# Mutating a minibinder against a Lentilactobacillus mRNA interferase

The binder covers a surface of the Lentilactobacillus mRNA interferase where loops meet a helix near the end of the chain. Phenylalanine, proline, isoleucine and methionine form a nonpolar patch there, set among polar and charged side chains. The binder, 64 residues long, lays two helices across it.

Target sequence: MVRDKNQKLFEAKEGKREWYDQGSVIWCDFDPAKGHEQQKRRPAIVVSNRAFYLLTRMIKVVAISSSESQKDFPINVTLPIEMQVKGYVLTDQERSIDPINRNISFIERCPDGTLKEVLKFVLMTYE

Starting binder sequence: GMTQKDIRANIKRAKRLLKFFLRKIAKLAARIGQLSPAEKEALGIDQDFAAKLTAMLAKLERMQ

Co-folded model of the target and the binder:
Amino acid sequence: MVRDKNQKLFEAKEGKREWYDQGSVIWCDFDPAKGHEQQKRRPAIVVSNRAFYLLTRMIKVVAISSSESQKDFPINVTLPIEMQVKGYVLTDQERSIDPINRNISFIERCPDGTLKEVLKFVLMTYE
Amino acid sequence: GMTQKDIRANIKRAKRLLKFFLRKIAKLAARIGQLSPAEKEALGIDQDFAAKLTAMLAKLERMQ
Repeated sequence: MVRDKNQKLFEAKEGKREWYDQGSVIWCDFDPAKGHEQQKRRPAIVVSNRAFYLLTRMIKVVAISSSESQKDFPINVTLPIEMQVKGYVLTDQERSIDPINRNISFIERCPDGTLKEVLKFVLMTYE
Repeated sequence: GMTQKDIRANIKRAKRLLKFFLRKIAKLAARIGQLSPAEKEALGIDQDFAAKLTAMLAKLERMQ
């Protein structure tokens, strides 16, 4: 039971890491309600690193669209078939968000190869 | 398929992206002959993206 407490603390730390670490795929509310307006909830990939979150309590994300109209944009990254989330990463539409106020929930980790491509294309928007 | 609203939104985004990549191309072209290997690779990618966006815009504008 002593090991169980330490294991639960470690697991909680890893869970928080997974939510806010670079490469986390999350559900996120991009337009929080303003009175009677409907929130737009979309999947997104965290592109900011852990140090940025720890210093600012903000994360930077890029939205994922399931619309086939996004297929041909050269700056979009198509998600590989093995992921739970399907669609196209909109790398030119990065946003800084406060994850506490955006109803974040974790979905999965983005595979490393896909994440590298996403980060490369995001960086191309900052030249 | 796409609605007319979606077509207009995609045209707007593609135009902004095309303008952005054309500016990057122009900056590198101003230094042609002095580009590092990394800058030559970036120029090639920017040119490819600009060409694809140009073709995409022509297709989208025919759907309007």

All structures and outcomes here are computed predictions, not laboratory measurements. Each mutant is compared with the template, meaning the best design so far.

## Asparagine 10 to phenylalanine

Problem: Asn10, on the binder's first helix, rests against the target's Phe73. What happens with an aromatic ring in its place?

Solution: The mutant underperforms badly in silico. It has no reliable predicted pose, so the cause is uncertain, but the ring may be too bulky for this spot.

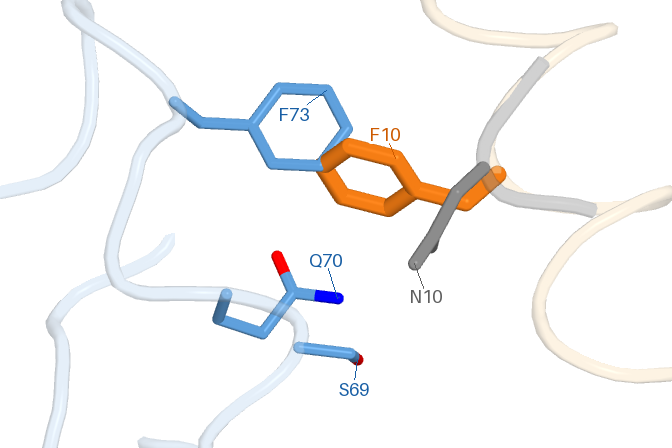
Asparagine 10 (gray) to phenylalanine (orange), laid onto the template's pose, with target Ser69, Gln70 and Phe73 in blue. Here and below, any dashes link polar atoms that lie close in one sampled model; the text follows the consensus of the predictions, so the two can differ.

## Aspartate 46 to asparagine

Problem: Asp46, on the binder's second helix, only grazes target Met124. Does removing its charge matter?

Solution: The mutant ties with the template in silico and is not kept. Asn46 sits just as lightly against Met124, suggesting that the charge contributes little.

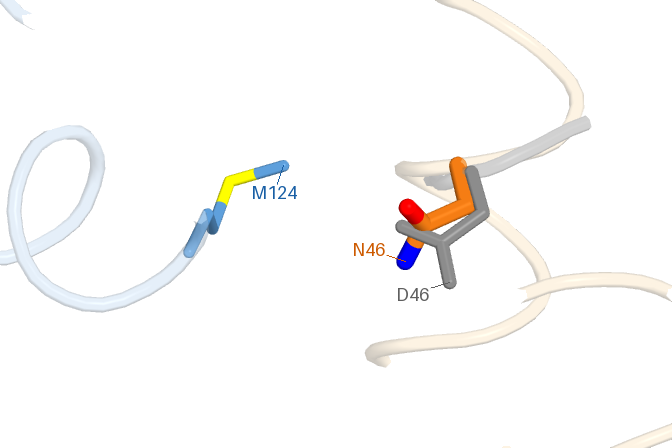
Aspartate 46 to asparagine, beside target Met124.

## Leucine 53 to isoleucine

Problem: Binder Leu53, in the second helix, leans on target Pro74. How does its isomer fare?

Solution: It underperforms by a wide margin in silico, with no dependable placement on the target. Isoleucine branches closer to the backbone, which may spoil the fit against Pro74 or strain the helix.

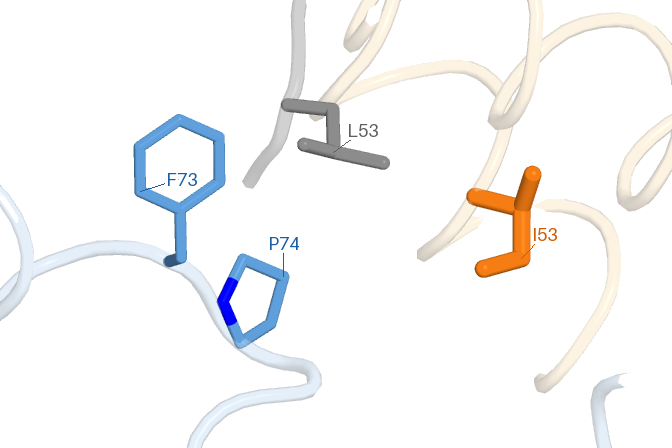
Leucine 53 to isoleucine, overlaid on the template's pose near target Phe73 and Pro74.

## Phenylalanine 49 to methionine

Problem: From the second helix, binder Phe49 touches target Pro74, Ile75, Phe121 and Met124. What does methionine do here?

Solution: The mutant outperforms in silico and becomes the template. Met49 lies against Pro74, Ile75 and Met124, while binder Asp6 gains contact with target Ser69, and binder Met56 with Pro74. A flexible nonpolar chain may let the whole binder settle more comfortably.

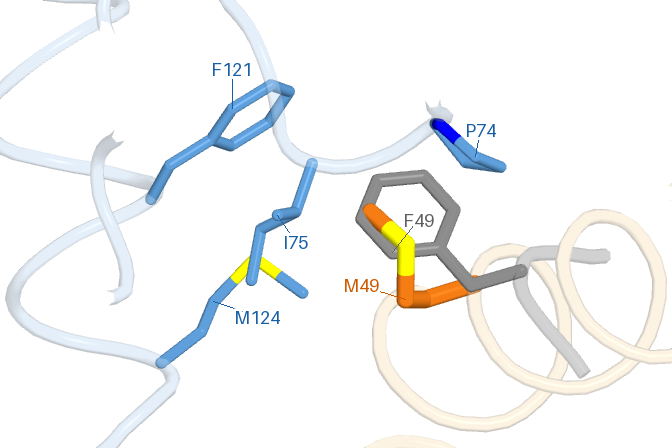
Phenylalanine 49 to methionine, among target Pro74, Ile75, Phe121 and Met124.

## Phenylalanine 21 to tyrosine

Problem: Binder Phe21, in the first helix, contacts target Ile75 and Met124. What follows from adding a hydroxyl?

Solution: The mutant strongly underperforms in silico. Tyr21 keeps Met124 but loses Ile75, and the contacts just gained by binder Asp6 and Met56 disappear, although binder Lys59 forms a salt bridge with target Asp72. The hydroxyl probably suits this nonpolar patch poorly and shifts the binder.

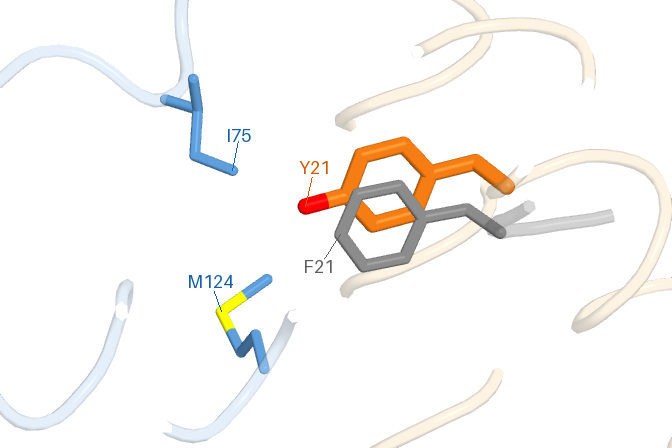
Phenylalanine 21 to tyrosine, with target Ile75 and Met124.

## Leucine 17 to isoleucine

Problem: Binder Leu17, in the first helix, sits against target Phe73, Ile75 and Asp92. What is the effect of moving its branch point?

Solution: In silico, the mutant underperforms heavily. No trustworthy pose emerges, but since size and greasiness are unchanged, leucine's shape probably matters.

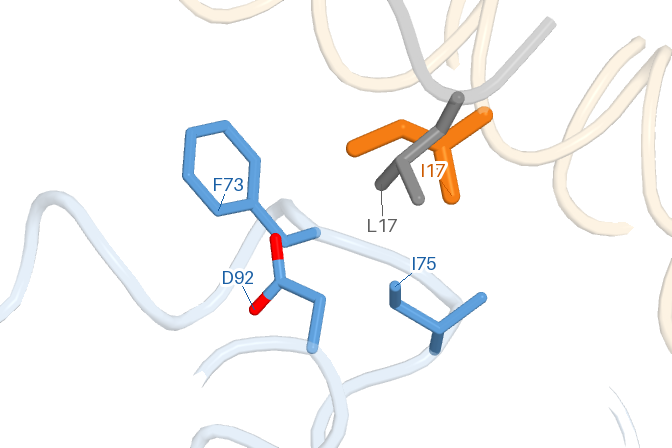
Leucine 17 to isoleucine, with target Phe73, Ile75 and Asp92.

## Leucine 17 to arginine

Problem: The same Leu17 touches the target's acidic Asp92 as well as Phe73 and Ile75. How does a positive side chain fare?

Solution: This mutant greatly underperforms in silico. Arg17 makes a salt bridge with Asp92 but gives up Phe73 and Ile75. The charge pair apparently cannot repay the lost nonpolar packing.

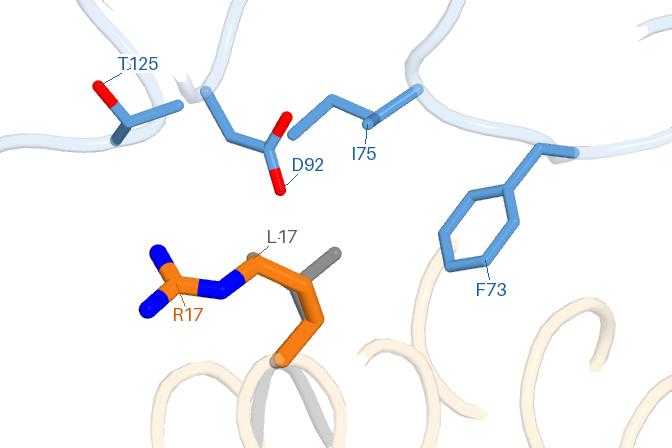
Leucine 17 to arginine, with target Phe73, Ile75, Asp92 and Thr125.

## Phenylalanine 20 to aspartate

Problem: In the template, Phe20 of the binder's first helix rests on target Thr125. What if it becomes a small acid?

Solution: The mutant underperforms severely in silico and cannot be placed with confidence. Aspartate offers little nonpolar surface and is costly to shield from water, either of which could be responsible.

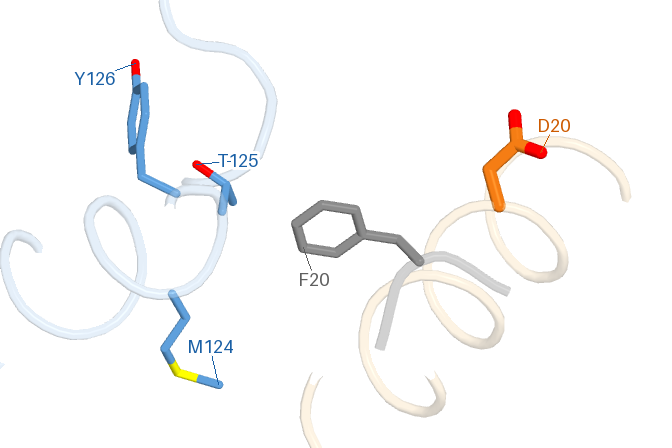
Phenylalanine 20 to aspartate, laid onto the template's pose by target Met124, Thr125 and Tyr126.

## Methionine 56 to tyrosine

Problem: Binder Met56, in the second helix, touches target Phe73 and Pro74. How does tyrosine compare?

Solution: It outperforms by a wide margin in silico and joins Met49 in the template. Tyr56 keeps those contacts and reaches target Asp72, which also forms a salt bridge with binder Lys59. The broad ring likely covers this loop more fully.

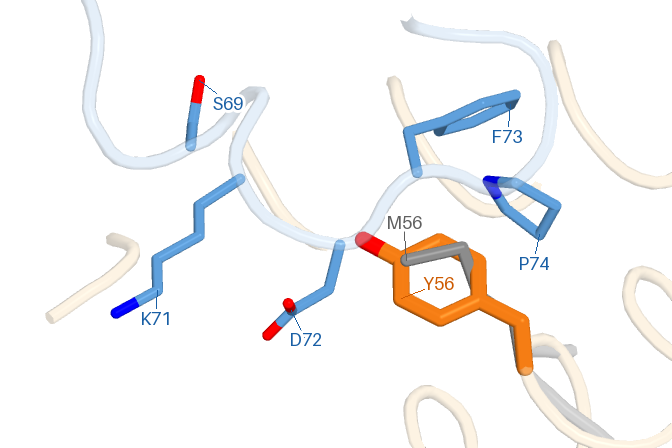
Methionine 56 to tyrosine, with target Ser69, Lys71, Asp72, Phe73 and Pro74.

## Alanine 14 to leucine

Problem: Binder Ala14, in the first helix, meets target Phe73. What does a larger nonpolar group do?

Solution: The mutant sharply underperforms in silico. Leu14 still touches Phe73, and binder Leu17 picks up target Ile75, but binder Ile45 parts from target Lys120 and the bridge from Lys59 to Asp72 breaks. The added bulk may lever the binder out of position.

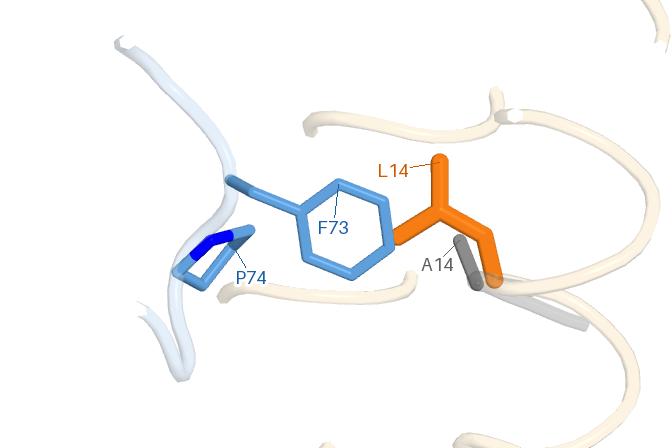
Alanine 14 to leucine, near target Phe73 and Pro74.

## Alanine 29 to glutamate

Problem: Binder Ala29, in the first helix, has no lasting contact with the target. Does a negative charge here change anything?

Solution: The result is level in silico, so the template stands. Glu29 also stays clear of the target, which probably explains the indifference.

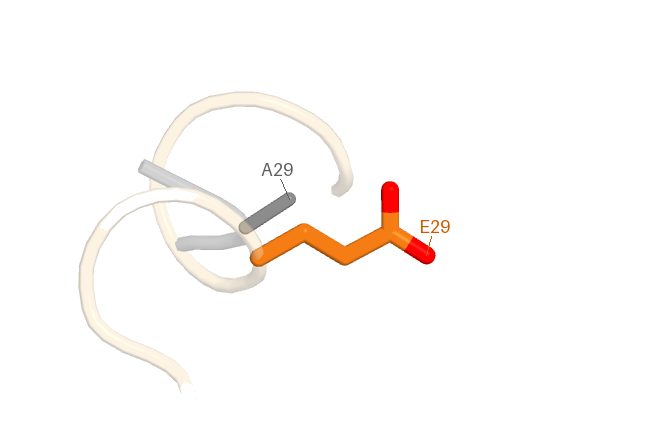
Alanine 29 to glutamate, with no target residue close enough to draw.

## Leucine 57 to isoleucine

Problem: Binder Leu57, in the second helix, does not consistently touch the target. How does isoleucine do here?

Solution: It roughly matches the template in silico and is not carried forward. Ile57 makes no steady contact either. Branching seems to matter less here than at interface positions 17 and 53.

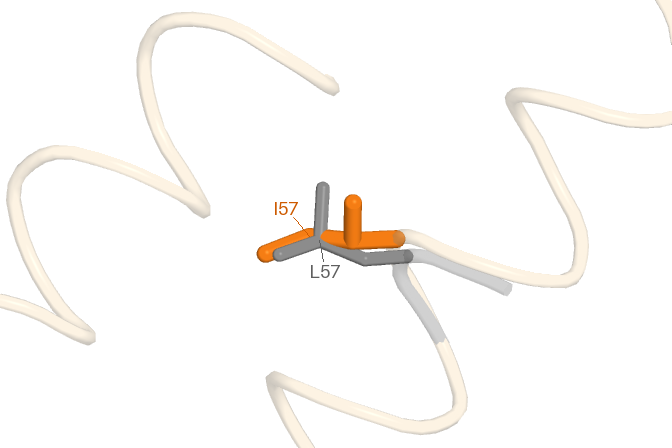
Leucine 57 to isoleucine, with no target residue in drawing range.

## Isoleucine 45 to aspartate

Problem: Binder Ile45, in the second helix, lies against target Lys120 and Met124. What happens when an acid replaces it?

Solution: The mutant outperforms in silico and is the new template. Asp45 trades that packing for a salt bridge with Lys120. Pairing with the lysine's charge seems worth more here than nonpolar contact.

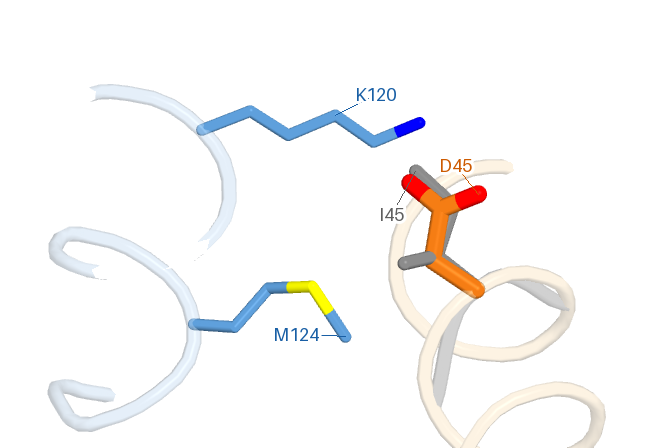
Isoleucine 45 to aspartate, with target Lys120 and Met124.

## Aspartate 6 to glutamate

Problem: Binder Asp6, early in the first helix, touches target Ser69. What does a longer acid do?

Solution: Performance is about the same in silico, and Asp6 stays. Glu6 also touches Ser69, so either length appears to serve.

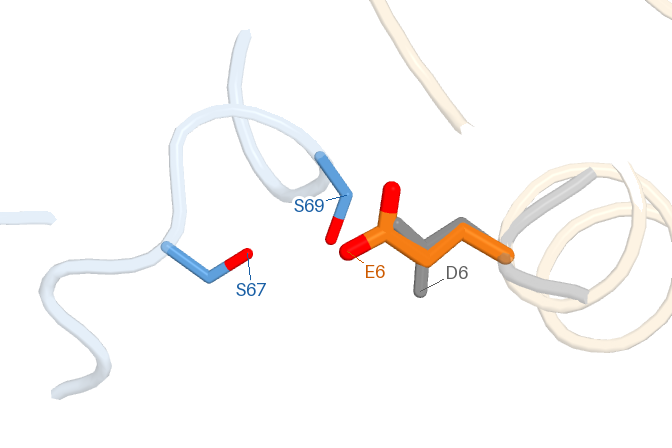
Aspartate 6 to glutamate, near target Ser67 and Ser69.

## Phenylalanine 20 to leucine

Problem: Binder Phe20 still rests on target Thr125. How does leucine compare with the ring?

Solution: The two are on a par in silico, leaving the template unchanged. Leu20 preserves the Thr125 contact. Taken with the aspartate mutant, this suggests that the position needs nonpolar character, though not necessarily a ring.

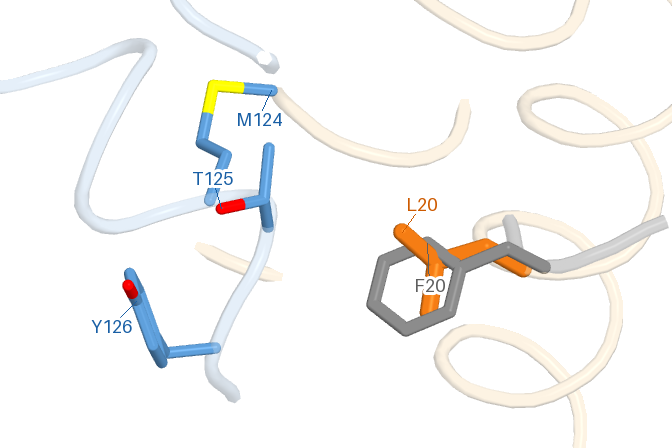
Phenylalanine 20 to leucine, with target Met124, Thr125 and Tyr126.

## Arginine 13 to methionine

Problem: Binder Arg13, in the first helix, hydrogen bonds to target Gln70 and Asn76, lies against Phe73 and forms a salt bridge with Asp92. What does methionine do in its place?

Solution: The mutant underperforms drastically in silico, and its pose is uncertain. Methionine is long but lacks arginine's charge and hydrogen bond donors, so the polar network is presumably lost.

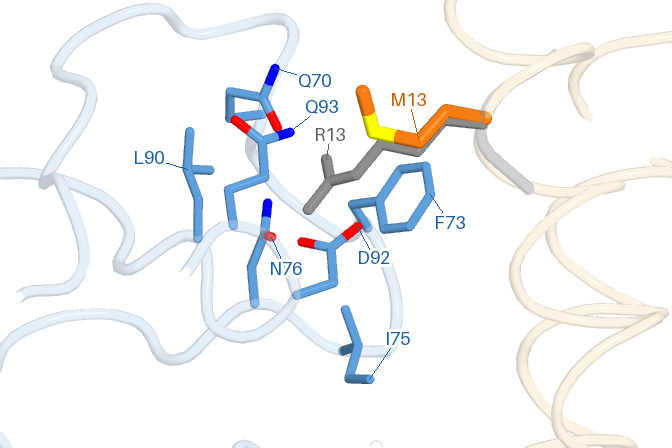
Arginine 13 to methionine, overlaid on the template's pose among target Gln70, Phe73, Ile75, Asn76, Leu90, Asp92 and Gln93.

## Lysine 27 to arginine

Problem: Binder Lys27, in the first helix, forms a salt bridge with target Glu127. What comes of exchanging one positive group for another?

Solution: The mutant runs even with the template in silico and is not adopted. Arg27 holds no steady contact with the target, which suggests that this bridge adds little.

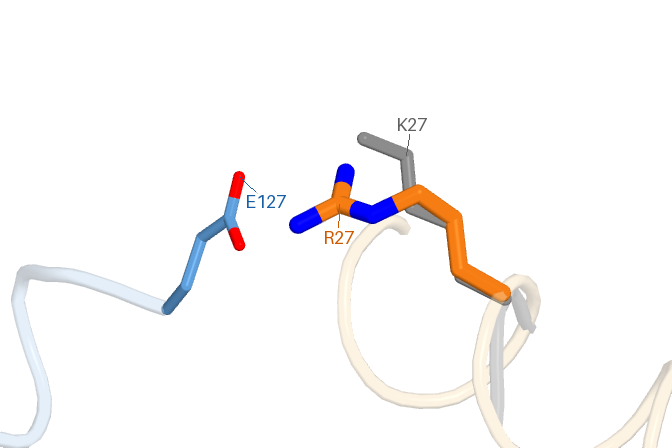
Lysine 27 to arginine, near target Glu127.

## What this target wants from a binder

The best design combines phenylalanine 49 to methionine, methionine 56 to tyrosine and isoleucine 45 to aspartate. It far outperforms the starting binder in silico, and its interface is predicted with confidence.

Final binder sequence: GMTQKDIRANIKRAKRLLKFFLRKIAKLAARIGQLSPAEKEALGDDQDMAAKLTAYLAKLERMQ

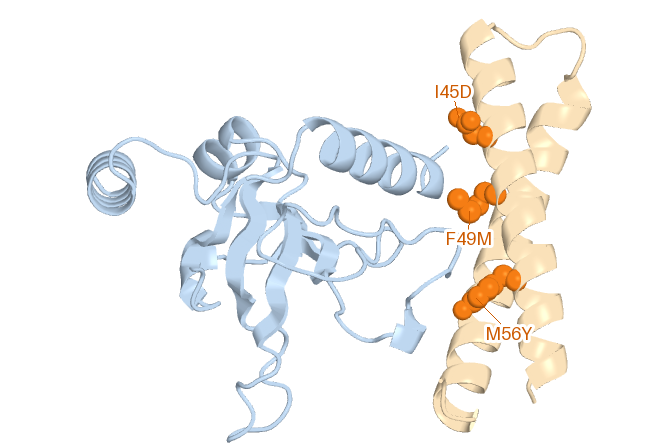
The whole final complex, with the target pale blue, the binder pale orange and side chains that differ from the start as orange spheres.

The predictions favor closely fitted nonpolar packing over the target's Phe73, Pro74, Ile75 and Met124. On the binder, that means leucine at 17 and 53, phenylalanine at 21, flexible methionine at 49 and a tyrosine ring at 56. Position 20 accepts either phenylalanine or leucine against target Thr125.

They also favor specific polar partners: binder Arg13 for target Gln70, Asn76 and Asp92, and binder Asp45 for target Lys120. Binder positions 6, 27, 29, 46 and 57 tolerate the mutations tried.

The changes to avoid in the binder, according to the predictions, are bulk at 10 or 14 beside target Phe73, isoleucine at 17 or 53, loss of the arginine at 13, and a charge or hydroxyl where positions 17, 20 and 21 make nonpolar contact.